User: The target is a bacterial type II toxin-antitoxin system RelE/ParE family toxin.

Target sequence: MRIFKTKDFDKDASGNGVPDNALVEAARRAEAGLLDAELGKFLIKQRIARTRSGRSRGFRAIAVFRKNDLAVFVHLFGKNEKSSLSPAEEGTFREAAKIIAALPQDKIAALVAAGEWIEVEQ

Starting nanobody, numbered sequentially like the target: QVQLVESGGGLVQPGGSLRLSCAASRSIFSFYVVGWYRQAPGKERESVASHIPEGFIAYADSVKGRFTISRDNAKNTVYLQMNSLKPEDTAVYYCTTFRASSFRRSWGQGTQVTVSS

Predicted starting complex, target first:
């Protein structure tokens, strides 16, 4: 399974001390069928493991997920925050998740080449 | 970032037709979902039609067979052809784009469609 961050997610994750290995762990739980929440056909919410230092706040991420194919992390929010998406925003993310799950490899490659997506090394 | 301007709304009798246009301020690339939403007074904004580049077109059940979405990438324009209009189609119609790379939506200001005798 390939794992990606959007550019905006990468900025938020970096600013909040969320390392790539925490995203890999969250994606591996999803691939094993351990979903913290299913928001739509290809849209999930996953808890992000805290850092060893204990300095990181609890975080959750919204990702586009298709088993045995890809995970794309798109939105980061803190555990104590209200739902970070309004119902209208959640509907938008569900529509976009369908598009993302159907992207051909050449379109994914173009997004990575443009710096819009960052592939997470495993 | 993308500015959207709708036009073509108005007052029409039941059974009539309107064509809405939405001009985008910059190129709409293959990474954009374009669509139309509407909001009737006292109701939540609802999806009417969505156009995915080289992919699916989706319509709300209430408009299937009557409404047609299309896009012209060269003109940065999205269209909604509305036929067989009914009073329940009365709403403010919003053009919208969603850029998959940012998971961010842009909205137009809306155009009023009124279907009344």
């Amino acid at each position: 399974m390939r794992i990606f961050k959007t550019k905006d997610f990468d900025k938020d994750a970096s600013g909040n001390g969320v390392p790539d290995n925490a995203l890999v762990e969250a994606a591996r739980r999803a691939e094993a069928g351990l979903l913290d929440a299913e928001l739509g056909k290809f849209l999930i919410k996953q808890r992000i493991a805290r850092t060893r230092s204990g300095r990181s706040r609890g975080f959750r991420a919204i990702a586009v997920f298709r088993k045995n194919d890809l995970a794309v992390f798109v939105h980061l929010f803190g555990k104590n925050e209200k739902s970070s998406l309004s119902p209208a925003e959640e509907g938008t993310f569900r529509e976009a998740a369908k598009i993302i799950a159907a992207l051909p490899q050449d379109k994914i490659a173009a997004l990575v080449a443009a710096g819009e997506w960052i592939e997470v090394e495993q | 970032q993308v500015q959207l301007v709708e036009s073509g709304g108005g007052l029409v009798q039941p059974g009539g037709s309107l064509r809405l246009s939405c001009a985008a301020s910059r190129s709409i690339f293959s990474f954009y979902v374009v669509g139309w939403y509407r909001q009737a007074p006292g109701k939540e904004r609802e999806s009417v039609a969505s156009h995915i580049p080289e992919g699916f077109i989706a319509y709300a059940d209430s408009v299937k067979g009557r409404f047609t979405i299309s896009r012209d990438n060269a003109k940065n324009t999205v269209y909604l052809q509305m036929n067989s209009l009914k009073p329940e189609d009365t709403a403010v119609y919003y053009c919208t784009t969603f850029r998959a790379s940012s998971f961010r939506r842009s909205w137009g200001q809306g155009t009023q469609v009124t279907v009344s005798s």

Advisor: All structures and binding outcomes here are computed predictions, with no affinity measurements behind them.

User: So if I introduce p.Phe103Ser in the binder, does predicted binding go down?

Advisor: Yes, it drops sharply. Phe103 in CDR3 rests against the target's Val64, Val74, Phe93, Ala96 and Ile100, and with serine no reliable binding pose emerges. A small polar group probably cannot fill this hydrophobic patch.

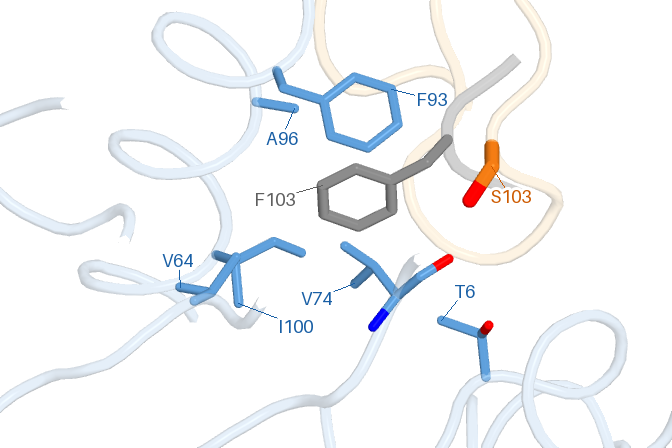
p.Phe103Ser overlaid on the earlier pose near Val64, Val74 and Phe93, with the old side chain gray, the new one orange and target residues blue. The close-ups each come from a single predicted structure, whose polar contacts are dashed; some don't hold up in repeat predictions, and the text doesn't count them.

User: Statement: p.Phe31Trp would impair recognition of the target. True?

Advisor: Not true; predicted recognition stays steady. Phe31 in CDR1 touches the target's Leu111, and tryptophan keeps that contact while reaching Ala114 and Glu116. The bigger ring fits but brings no evident advantage, so it is not kept.

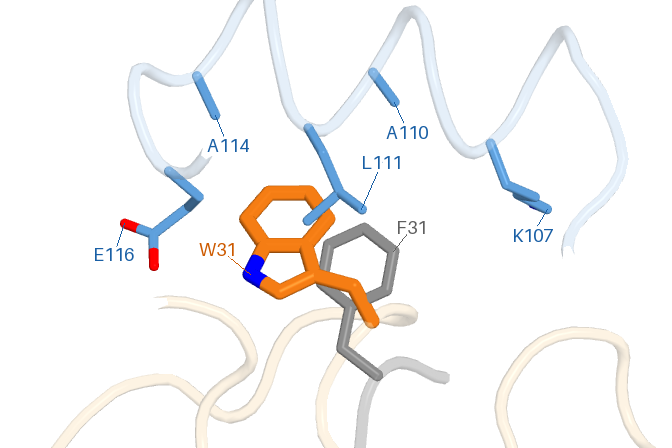
p.Phe31Trp with target Leu111, Ala114 and Glu116.

User: Could p.Ser102Met cost the binder some of its grip?

Advisor: Yes, the modelled grip loosens. Ser102 in CDR3 only grazes the target's Asp8, and with methionine the binder's placement becomes uncertain. That faint contact explains little, though a long nonpolar chain may sit poorly beside a charge.

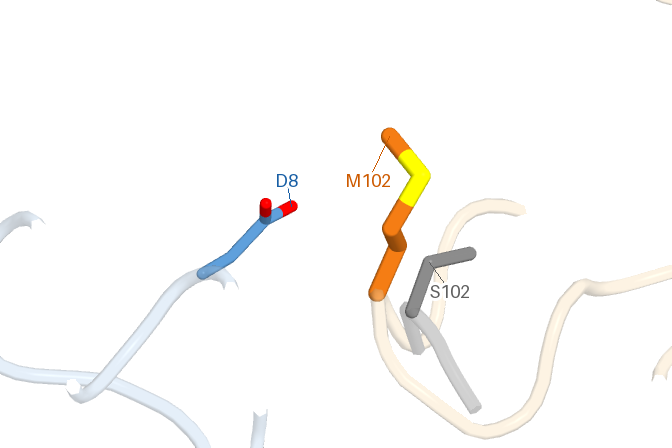
p.Ser102Met with target Asp8.

User: What does p.Phe98His do to the strength of the complex?

Advisor: It is predicted to weaken it. Phe98 in CDR3 lies against Thr92 and Ala96 on a target helix, while the histidine variant finds no dependable pose. A smaller, more polar ring presumably covers this surface less well.

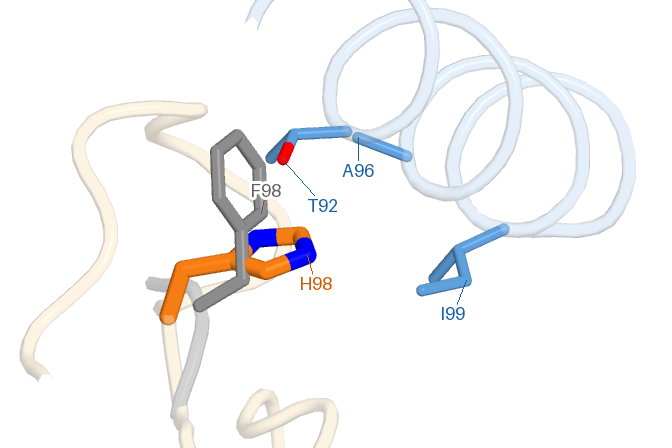
p.Phe98His overlaid on the earlier pose, with target Thr92, Ala96 and Ile99.

User: Would p.Ile52Ser be a gain or a loss for binding?

Advisor: A large predicted gain, making this the current lead. Ile52 in CDR2 touches the target's Ile99, whereas serine has no lasting partner. Elsewhere, binder Ser50 gains a hydrogen bond to target Glu95, Phe31 reaches target Leu103 and Phe98 reaches target Phe93, although Phe103 loses target Ile100. Removing a branched side chain may let the neighbouring loops settle better.

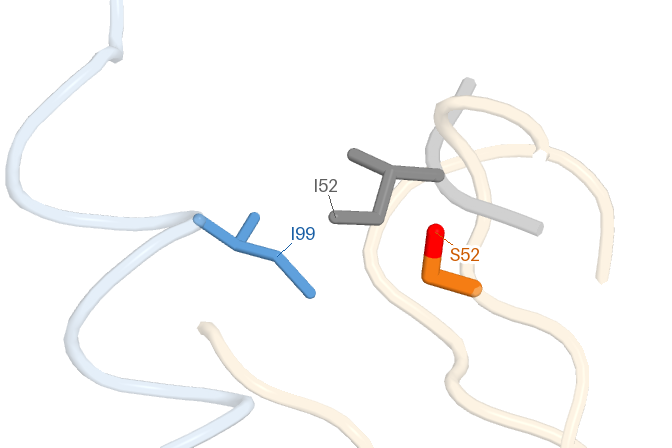
p.Ile52Ser with target Ile99.

User: Does p.Arg104Phe undermine what the current lead does well?

Advisor: Yes, severely, according to the predictions. Arg104 in CDR3 forms a salt bridge with the target's Asp8, which phenylalanine merely brushes. The binder shifts, and although its Phe103 regains target Ile100, that apparently cannot replace the charge pair.

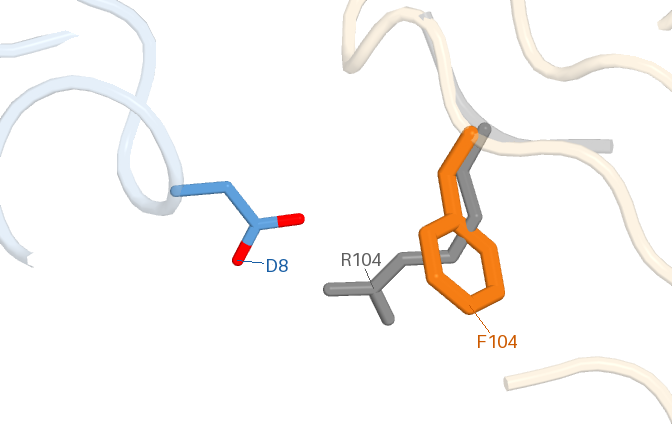
p.Arg104Phe with target Asp8.

User: If I introduce p.Arg105Asn, does binding go down?

Advisor: Yes, predicted binding drops. Arg105 in CDR3 lies against the target's Thr92 and hydrogen-bonds to it. Asparagine, probably too short, makes no stable contact. Binder Ser50 also loses its bond to target Glu95, while Phe103 recovers target Ile100.

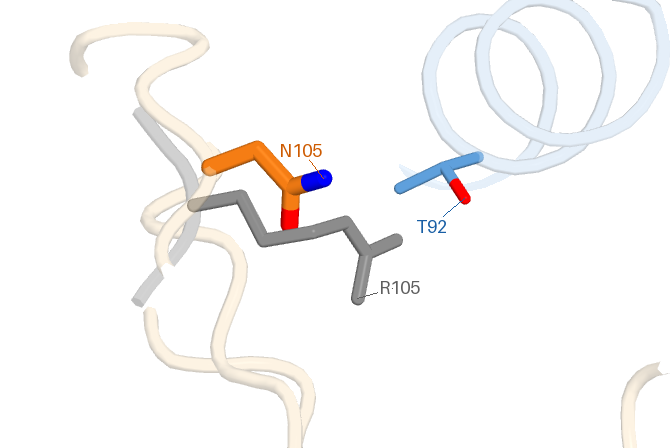
p.Arg105Asn with target Thr92.

User: Statement: p.Ala100Gly would impair recognition. True?

Advisor: True, predicted recognition is badly impaired. Ala100 in CDR3 nestles against the target's Ala96 and Ile99, and glycine leaves the binder without a trustworthy pose. Losing the methyl group likely removes nonpolar contact and makes the loop floppier.

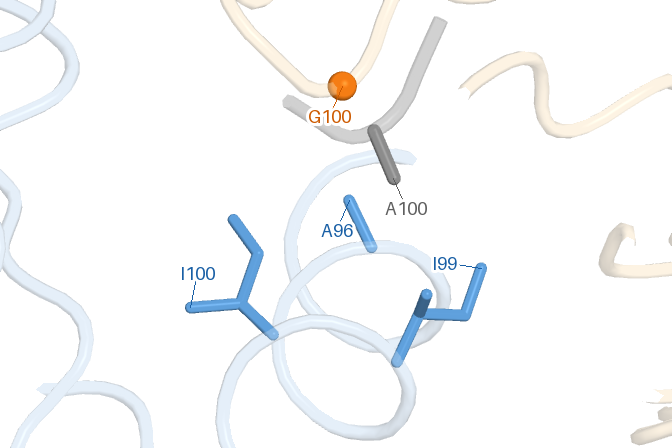
p.Ala100Gly with target Ala96, Ile99 and Ile100.

User: Could p.Arg105Lys cost the binder some grip?

Advisor: Yes, the modelled grip loosens greatly. Lysine keeps the positive charge but hardly reaches the target's Thr92, and binder Ser50 again loses its bond to target Glu95. Together with the asparagine result, this suggests that arginine's reach and flat, hydrogen-bonding tip matter beyond charge alone.

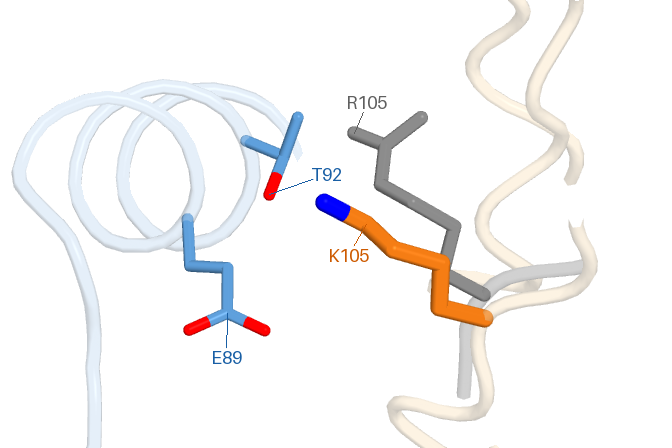
p.Arg105Lys with target Glu89 and Thr92.

User: What does p.Arg104Met do to the strength of the complex?

Advisor: It weakens the predicted complex, though less than phenylalanine does. Methionine only skims the target's Asp8. Binder Phe103 gains target Ile100, and Ser50 loses its bond to target Glu95. Both uncharged replacements give up the salt bridge, the likely common cause.

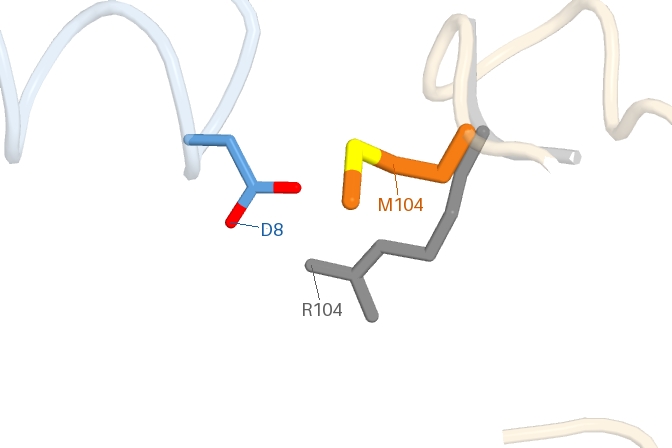
p.Arg104Met with target Asp8.

User: Would p.Glu54Ala be a gain or a loss?

Advisor: A predicted gain, so it joins p.Ile52Ser in the current lead. Glu54 in CDR2 leans on the target's Ile99, and alanine gives up that contact. Binder Ser52 and Phe56 now meet target Glu95, and Val33 meets target Thr92, while Phe31 loses target Leu111 and Ser50 its hydrogen bond. Removing a negative charge near hydrophobic Ile99 and acidic Glu95 plausibly eases CDR2's approach.

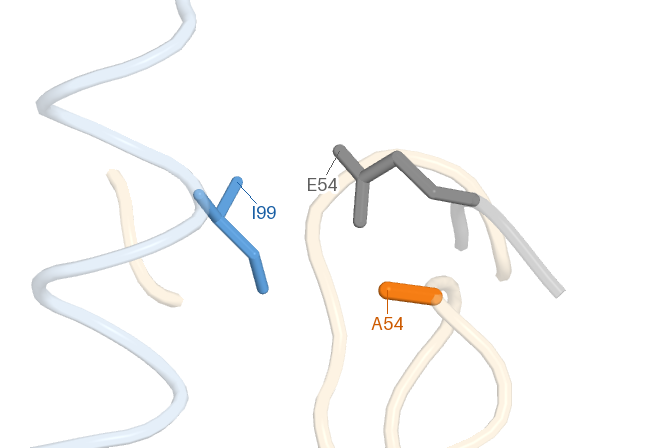
p.Glu54Ala with target Ile99.

User: Does p.Phe103Ile undermine what the current lead does well?

Advisor: Yes, the predicted damage is large. Isoleucine keeps the target's Val74, Phe93 and Ala96 but misses Val64. The pose moves, and binder Val33, Phe56 and Phe98 lose contacts along the target helix. Hydrophobicity alone seems insufficient without the ring's size and shape.

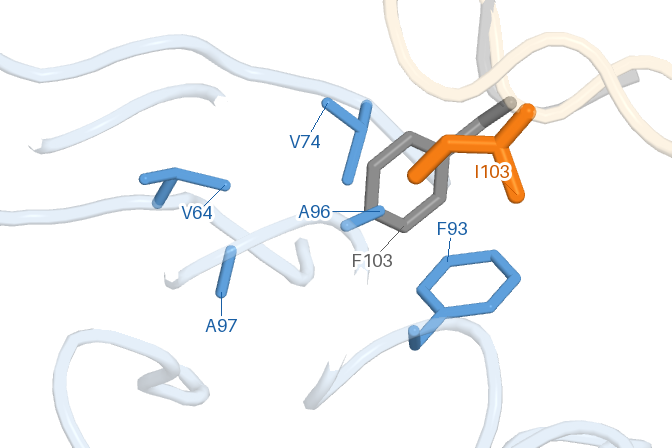
p.Phe103Ile with target Val64, Val74, Phe93 and Ala96.

User: If I introduce p.Pro53Met, does binding go down?

Advisor: Yes, predicted binding falls steeply. Pro53 in CDR2 sits against the target's Ile99, whereas methionine meets Leu103 in a displaced pose. Binder Val33 trades target Thr92 for Ile99 and Arg105 gains a salt bridge to target Glu95, but Phe31 and Ser52 lose contacts. Proline's compact, rigid ring may hold the loop in place.

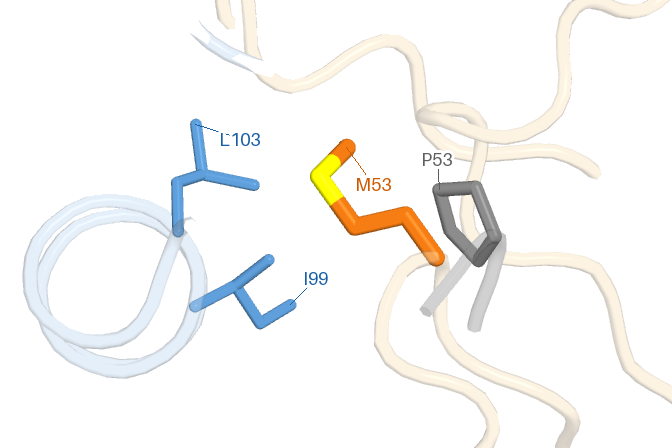
p.Pro53Met with target Ile99 and Leu103, the old binder overlaid on the new pose.

User: Statement: p.Phe103Met would impair recognition. True?

Advisor: True, predicted recognition suffers heavily. Like isoleucine, methionine retains the target's Val74, Phe93 and Ala96 but not Val64. Binder Phe31 regains target Leu111, while Val33, Ser52 and Phe56 lose helix contacts. All the replacements tried suggest that this patch needs a broad ring.

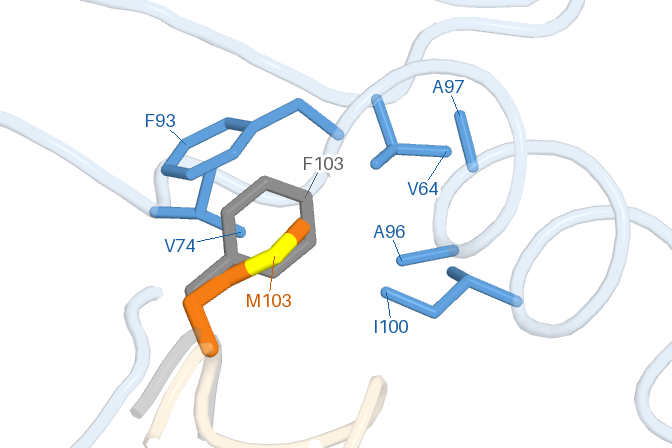
p.Phe103Met with target Val64, Val74, Phe93 and Ala96.

User: Could p.Ala100Leu cost the binder some grip?

Advisor: No, the modelled grip stays about as before, and the current lead stands. Leucine keeps the target's Ile100, exchanges Ala96 and Ile99 for Leu111, and makes a backbone hydrogen bond to Trp117. The pose shifts, carrying binder Phe31 from target Leu103 to Ala110, Leu111 and Ala114. This position seems to tolerate extra nonpolar bulk better than having no side chain.

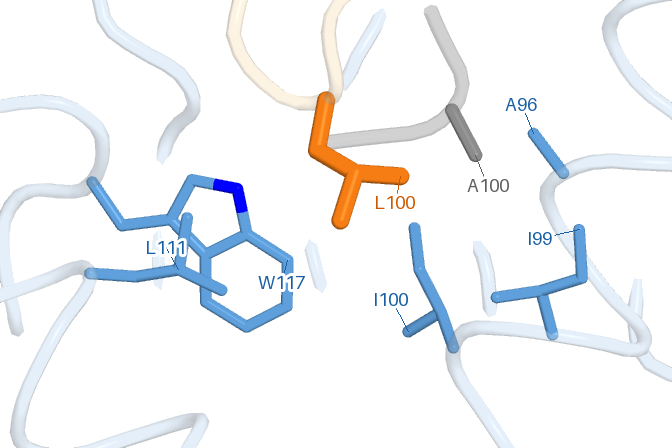
p.Ala100Leu with target Ala96, Ile99, Ile100, Leu111 and Trp117.

User: What does p.Phe98Lys do to the strength of the complex?

Advisor: It is expected to weaken it greatly. Phe98 now covers the target's Thr92, Phe93 and Ala96, and lysine yields no convincing pose. As with histidine, a more polar group probably suits this largely nonpolar surface poorly.

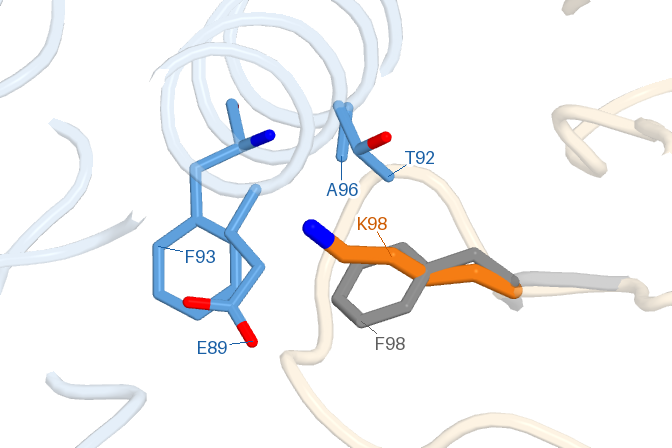
p.Phe98Lys overlaid on the earlier pose, with target Thr92, Phe93 and Ala96.

User: Would p.Phe31Tyr be a gain or a loss?

Advisor: A predicted gain, and it is added to the current lead. Tyrosine touches the target's Leu103 just as phenylalanine does, while contact with target Ile100 passes from binder Ala100 to Phe103. The hydroxyl has no identified partner, so the contacts leave the improvement largely unexplained.

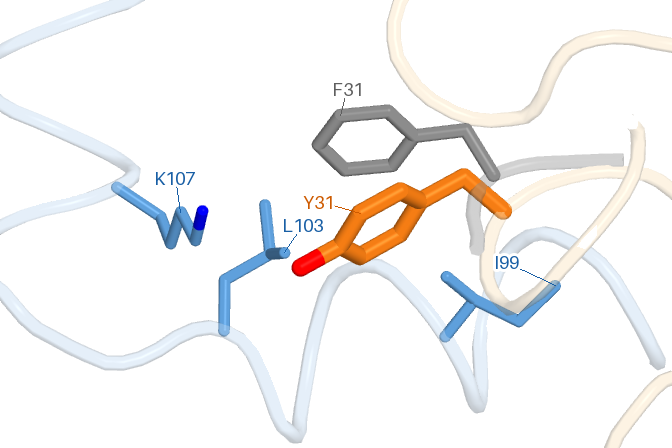
p.Phe31Tyr with target Ile99, Leu103 and Lys107.

User: Does p.Ser101Asp undermine what the current lead does well?

Advisor: No, it keeps pace in the predictions, but is not carried forward. At this CDR3 position, both residues touch the target's Leu111 and hydrogen-bond through the backbone to Trp117, which may explain the tolerance. The salt bridge to target Glu116 passes from binder Arg99 to Arg104, Tyr31 gains target Ile99, and Val33 loses target Glu95.

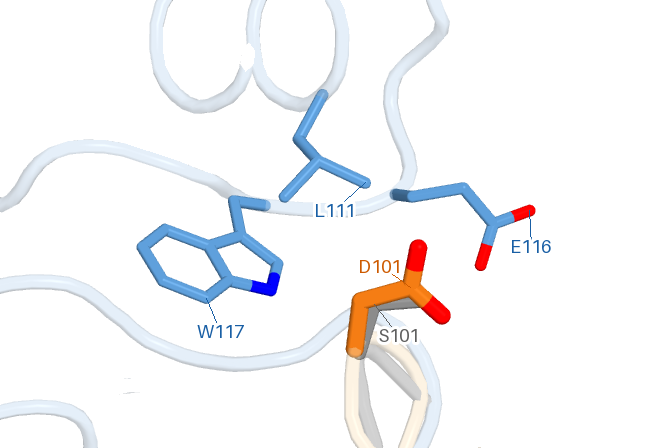
p.Ser101Asp with target Leu111, Glu116 and Trp117.

User: Which design is best overall, and what does this target want from a binder?

Advisor: The best carries p.Phe31Tyr+p.Ile52Ser+p.Glu54Ala. It is predicted to bind far better than the start, with a confidently modelled interface.

Final sequence: QVQLVESGGGLVQPGGSLRLSCAASRSIFSYYVVGWYRQAPGKERESVASHSPAGFIAYADSVKGRFTISRDNAKNTVYLQMNSLKPEDTAVYYCTTFRASSFRRSWGQGTQVTVSS

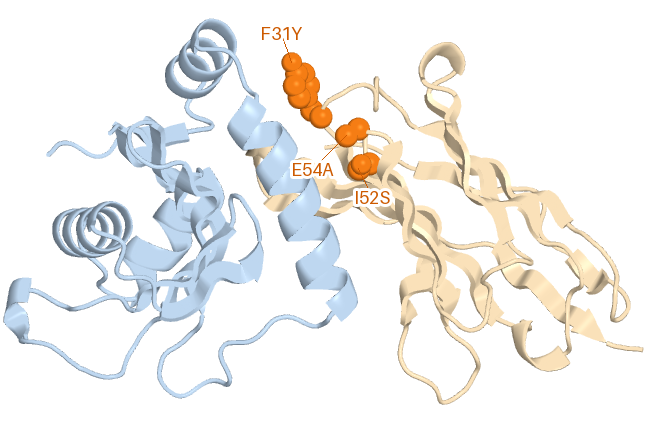
The final complex, with the target pale blue, the binder pale orange and the side chains that differ from the start as orange spheres.

The predictions favor a CDR3 with a hydrophobic core and charged flanks. Binder Phe103 fills the target patch of Val64, Val74, Phe93, Ala96 and Ile100, with Phe98 and Ala100 against the helix. Binder Arg104 pairs with target Asp8 and Arg99 with target Glu116, while position 101 bonds through its backbone to target Trp117. Arginine is also preferred at binder position 105, although it has no clear contact in the final model.

In CDR2, they favor small residues at 52 and 54 around Pro53, which rests on target Ile99; Ser52 ends up hydrogen-bonded to target Glu95. In CDR1, they favor tyrosine at 31, beside target Leu103.

The changes to avoid, by these predictions, are losing the ring at binder position 103, polar residues at 98, glycine at 100, methionine at 53 or 102, and replacing arginine at 104 or 105, even with lysine at the latter.